The target is an ArsC/Spx/MgsR family protein from Lactococcus garvieae.

Target sequence: MIYIYCDKSDNRFQKSVVWLQDHKLDFSIINPRSITTDLIFQALRVSENGFDDLLIPFEKMSSEKKEIYQFFCDDSMPVSTLLSVLRYTPMLMKSPMIFDDKNLMTGFDEYEIRKFLPRAYRELTRFR

Starting nanobody, numbered sequentially along the chain: QVQLVESGGGLVQAGGSLRLSCAASGYTFDIGLMGWFRQAPGKEREGVAAMFPDTDLRLYADSVKGRFTISRDKGKNTVYLQMDSLKPEDTATYYCAALGEGDDGEERLHWGQGTQVTVSS

Every structure and outcome here is a computed prediction, with no measured affinity behind it.

After D30S+L59P+L99Y, how well is the nanobody predicted to bind? Its D30 has no steady contact, L59 rests on target F72, and L99 on target T89 and M91.

Result: Probably about as well as before, by prediction, so the starting design remains the parent. P59 touches target F71 and F72, Y99 meets P90 and M91, and S30 stays free. One set of nonpolar contacts seems to substitute for another.

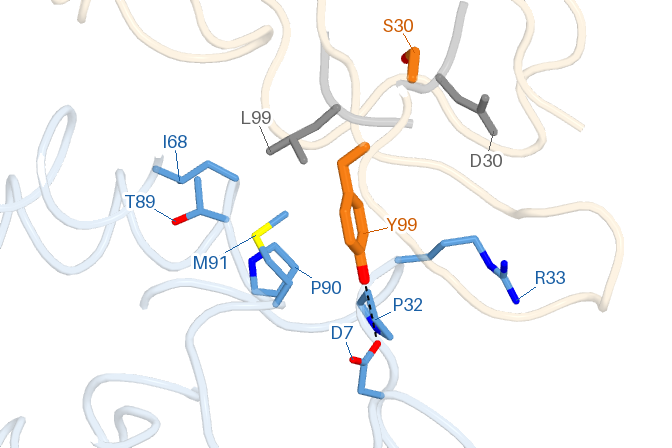
L99Y and D30S near target R33, T89, P90 and M91, with old side chains gray, new ones orange and target residues blue. The close-ups each come from a single predicted structure, whose polar contacts are dashed; a bond that most other predictions lack is treated as absent in the text.

Is the G32Y+L99V+L109E variant predicted to bind more tightly than the parent? Binder G32 is free, L99 touches target T89 and M91, and L109 lies against target I68 while its backbone hydrogen-bonds to E64.

Result: No, it is predicted to bind about as tightly. Y32 finds no partner, V99 touches target I68 and M91, and E109 keeps I68 but loses the hydrogen bond. A salt bridge to target R33 appears as one to K8 disappears, perhaps balancing out.

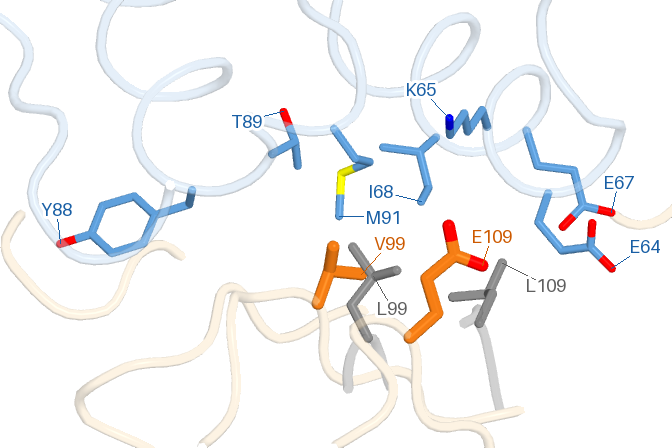
L99V and L109E near target E64, I68, T89 and M91.

How would L57E change the interaction? Binder L57, in CDR2, leans on target T81.

Result: It is predicted to weaken it, and the complex cannot be placed reliably. A charged carboxylate probably suits this spot less well than leucine's hydrocarbon.

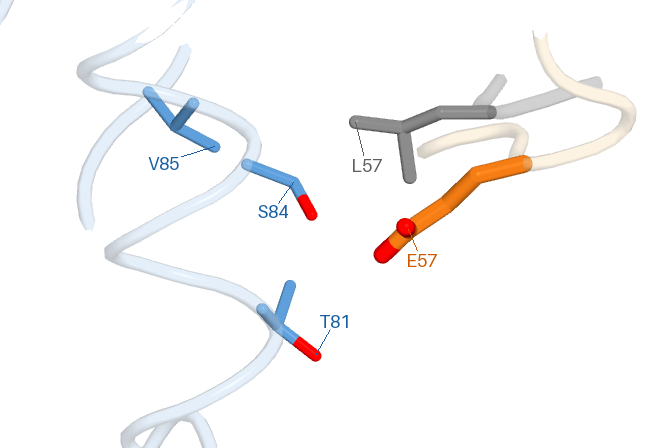
L57E beside target T81, S84 and V85.

Verdict on F52Y+L99M+D104P? Binder F52 lies against target Y88, L99 touches target T89 and M91, and D104 is free.

Result: Detrimental in the prediction, with no dependable binding arrangement. The added hydroxyl, the flexible methionine or a proline-stiffened CDR3 could each be responsible.

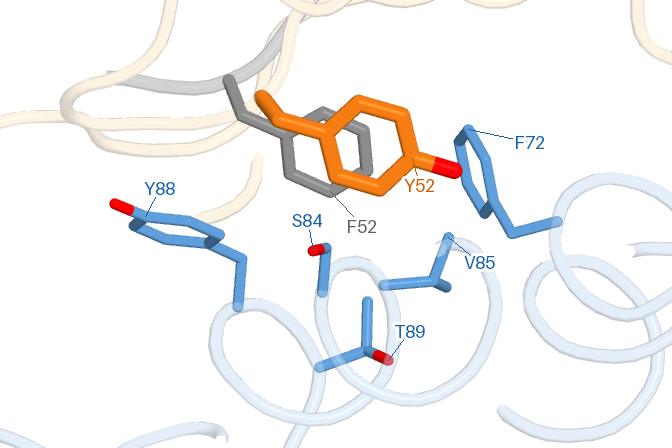
F52Y near target F72 and Y88, with the variant laid onto the parent's pose.

How well is the nanobody expected to bind after F52Y+L57V? These CDR2 residues touch target Y88 and T81, respectively.

Result: Probably less well, and the predicted pose is again uncertain. Both variants containing F52Y fare worse, which casts suspicion on the hydroxyl, although valine may also be too short to reach target T81.

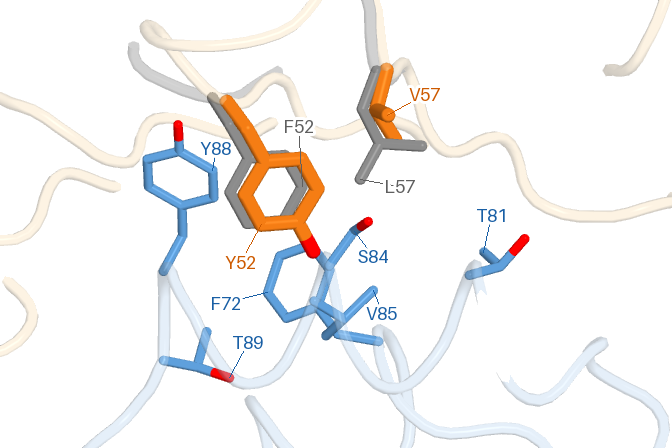
F52Y and L57V near target T81 and Y88, with the variant laid onto the parent's pose.

Is the F52V+P53L+E107Q variant expected to bind more tightly than the parent? Binder F52 and P53 both meet target Y88, while E107 has no steady partner.

Result: No, the predicted binding is similar. V52 keeps target Y88 and L53 loses it, while binder D54 settles against Y88 and Q107 reaches target M91. These gains may offset the loss.

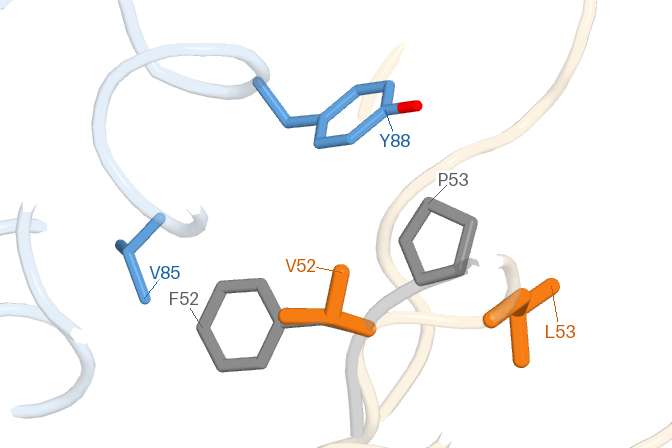
F52V and P53L near target V85 and Y88, with the parent laid onto the new pose.

How would L33Y+F52L+D54N change the interaction? Binder L33, in CDR1, touches target F72, F52 rests on target Y88, and D54 only grazes Y88.

Result: It is expected to weaken it, leaving no trustworthy pose. Tyrosine might bring a hydroxyl into nonpolar surroundings, but no replacement is isolated here.

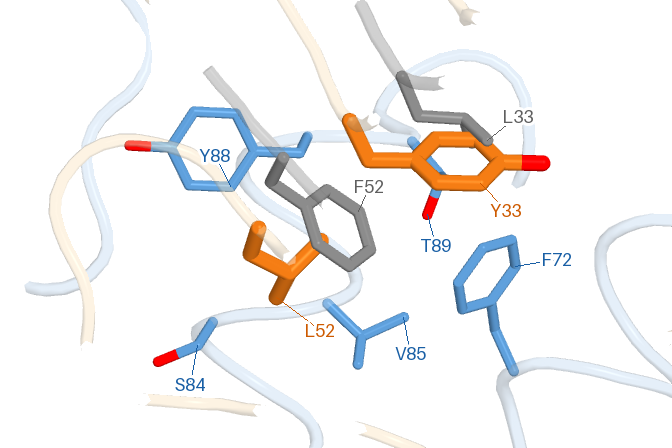
F52L and L33Y near target F72, Y88 and T89.

Verdict on F52I+P53L+E106D? Binder F52 and P53 contact target Y88, and E106 forms a salt bridge with target K8.

Result: Neutral, as modelled. I52 touches target S84 and Y88, L53 loses contact, and the shorter D106 keeps the salt bridge. Position 52 apparently can manage without an aromatic ring.

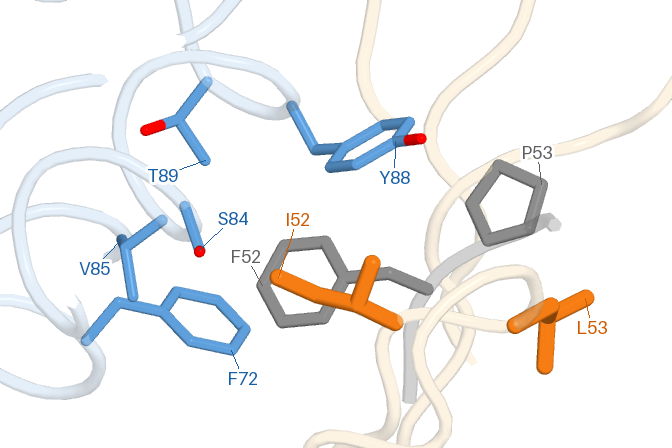
F52I and P53L near target S84 and Y88.

After D104T, how well is the nanobody predicted to bind? Its D104, in CDR3, has no lasting target contact.

Result: Probably about as well as before, the prediction says. T104 brushes target K8. Binder E106 loses its salt bridge there while E107 reaches target P32 and R33, suggesting a loop that rearranges without net benefit.

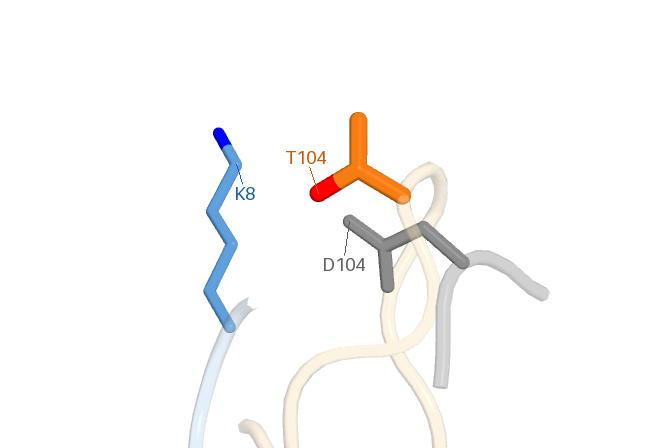
D104T near target K8, with the parent laid onto the new pose.

Is the D30G variant predicted to bind more tightly than the parent? Binder D30, in CDR1, holds no target residue steadily.

Result: No, it is expected to bind about as tightly. G30 is also free, though binder F29 now touches target R33. The aspartate seems dispensable in this parent.

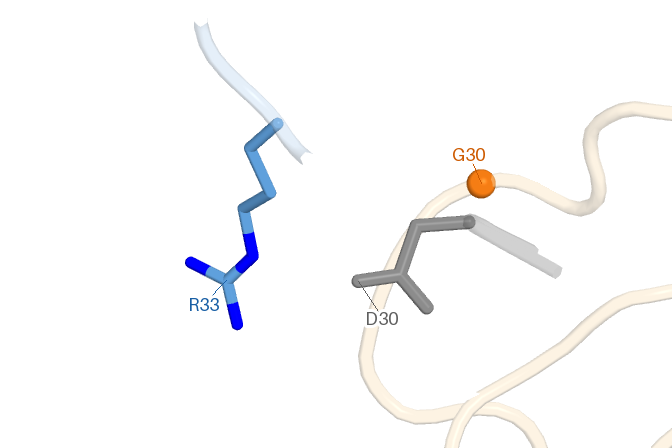
D30G near target R33.

How would D30N+L59T change the interaction? Binder D30 is free, and L59 sits against target F72.

Result: It would weaken it, according to a prediction that gives no reliable pose. Since position 30 tolerates serine and glycine, L59T is the likelier cause. Threonine is more polar than leucine or the tolerated proline, and may suit the target's aromatic patch poorly.

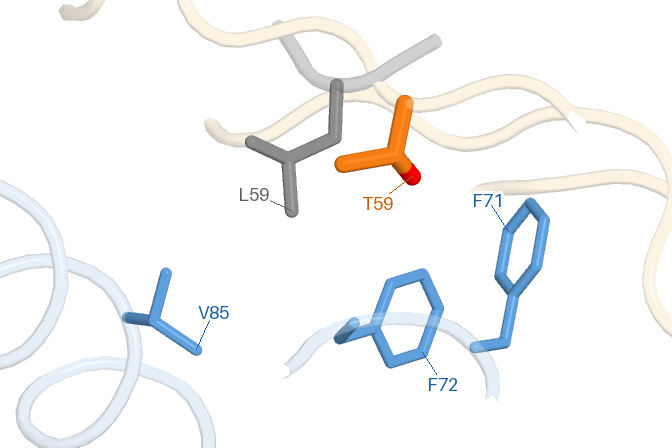
L59T beside target F71, F72 and V85.

Verdict on A50L? Binder A50, in CDR2, touches target F71 and F72.

Result: Neutral by prediction. L50 touches only F71, and binder L33 loses target F72. The extra bulk seems to redistribute packing without improving it.

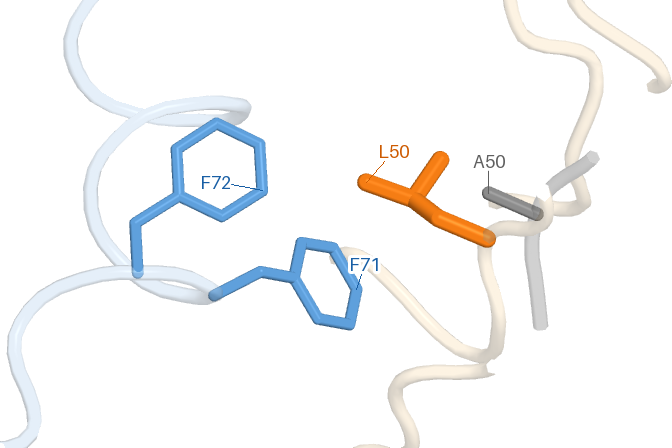
A50L beside target F71 and F72.

How well is the nanobody expected to bind after L33F? Its L33 lies against target F72.

Result: Far better than before, by prediction, and this variant becomes the parent. F33 spans target I68, F72 and T89, while binder E107 gains target P90. Binder A50 loses target F71, and L109 loses its hydrogen bond to target E64. The broad ring probably fills a nonpolar space that leucine only partly occupies, without the hydroxyl of the earlier tyrosine.

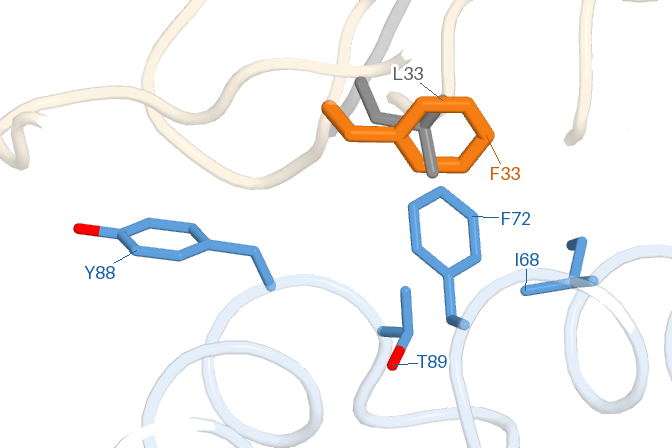
L33F among target I68, F72, Y88 and T89.

Is the E101M+E107Q variant expected to bind more tightly than the parent? In the parent's CDR3, E101 forms a salt bridge with target R33, and E107 touches target P90.

Result: Yes, it is predicted to bind more tightly, and both replacements carry forward. M101 lies along target R33. Q107 touches target P32 and P90 and hydrogen-bonds to the backbone of Y88 and M91. Its amide can donate hydrogen bonds where glutamate cannot, a plausible benefit, but E107Q is never tested alone and its earlier combination is neutral.

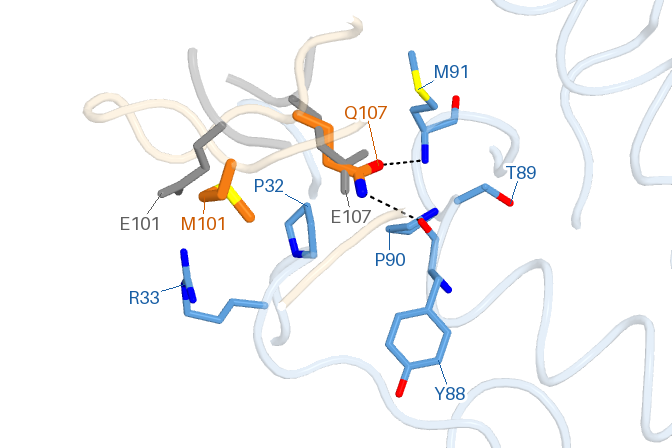
E107Q and E101M near target P32, R33, Y88, P90 and M91.

How would F33I+P53L+G100T change the interaction? Binder F33 touches target I68, F72 and T89, P53 rests on target Y88 and hydrogen-bonds to it through the backbone, and G100 is free.

Result: It is predicted to weaken it, so the parent stays. I33 touches target F72 and Y88 but misses I68 and T89, and neither L53 nor T100 holds a contact. Losing the ring is the likeliest cause, since P53L appears in neutral variants, though the other replacements may contribute.

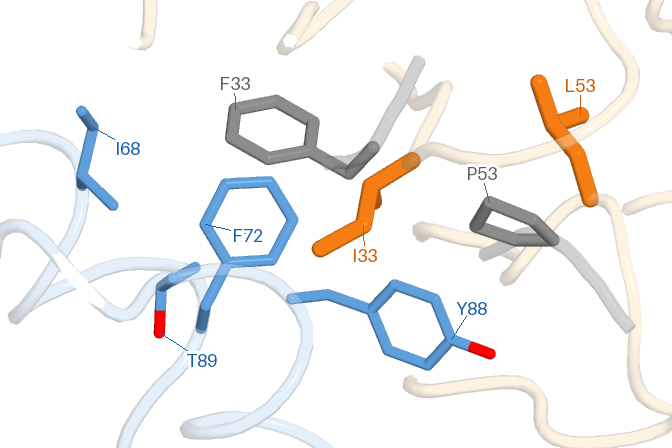
F33I and P53L near target I68, F72, Y88 and T89.

Verdict on D54E+D103E+R108E? Binder D54 skims target Y88, while D103 and R108 have no steady partners.

Result: Beneficial in the prediction, and all are kept. E54 still only skims Y88, and E103 and E108 remain free. Binder G32 gains a backbone-to-backbone hydrogen bond with target Y88, but the replaced side chains' own contacts do not explain the improvement.

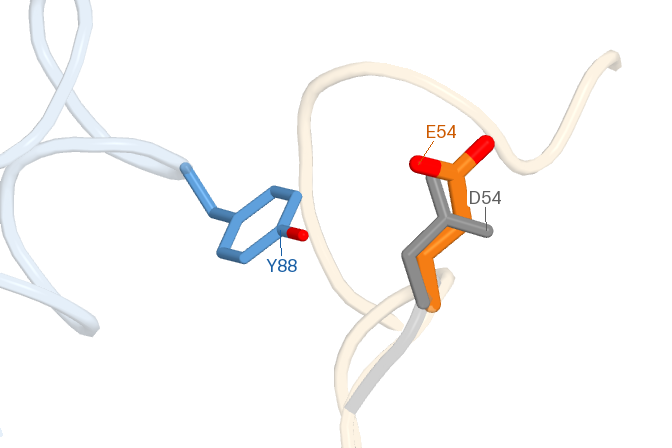
D54E beside target Y88.

The best design overall carries L33F+D54E+E101M+D103E+E107Q+R108E. It is predicted to bind far better than the start, with a confidently modelled interface.

Final sequence: QVQLVESGGGLVQAGGSLRLSCAASGYTFDIGFMGWFRQAPGKEREGVAAMFPETDLRLYADSVKGRFTISRDKGKNTVYLQMDSLKPEDTATYYCAALGMGEDGEQELHWGQGTQVTVSS

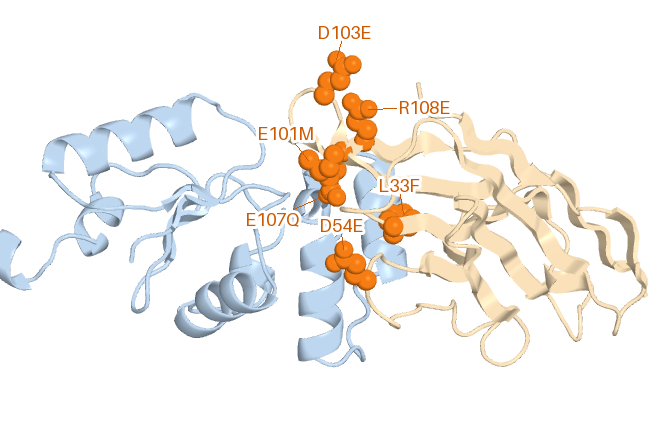
The whole final complex, with the target pale blue, the binder pale orange and side chains that differ from the start as orange spheres.

What does this target want from a binder? The predictions favor nonpolar coverage of target I68, F72 and Y88, above all with phenylalanine at binder position 33. They favor keeping leucine at 57 against target T81, and nonpolar side chains at 52 and 59. Binder G32 and P53 hold target Y88 through backbone hydrogen bonds.

In CDR3, the predictions favor M101 together with Q107, the first against target P32 and R33, the second bonding to the backbone of Y88 and M91. Binder L99 and L109 add nonpolar contacts, though both accept some change. Salt bridges from binder D30, R45 and E106 to target R33, E67 and K8 complete the modelled interface, without being shown to be essential.

The clearest thing to avoid is glutamate at binder position 57. Tyrosine at 33 or 52, isoleucine at 33, leucine at 52 and threonine at 59 also appear only in variants predicted to bind less well, though always alongside other replacements.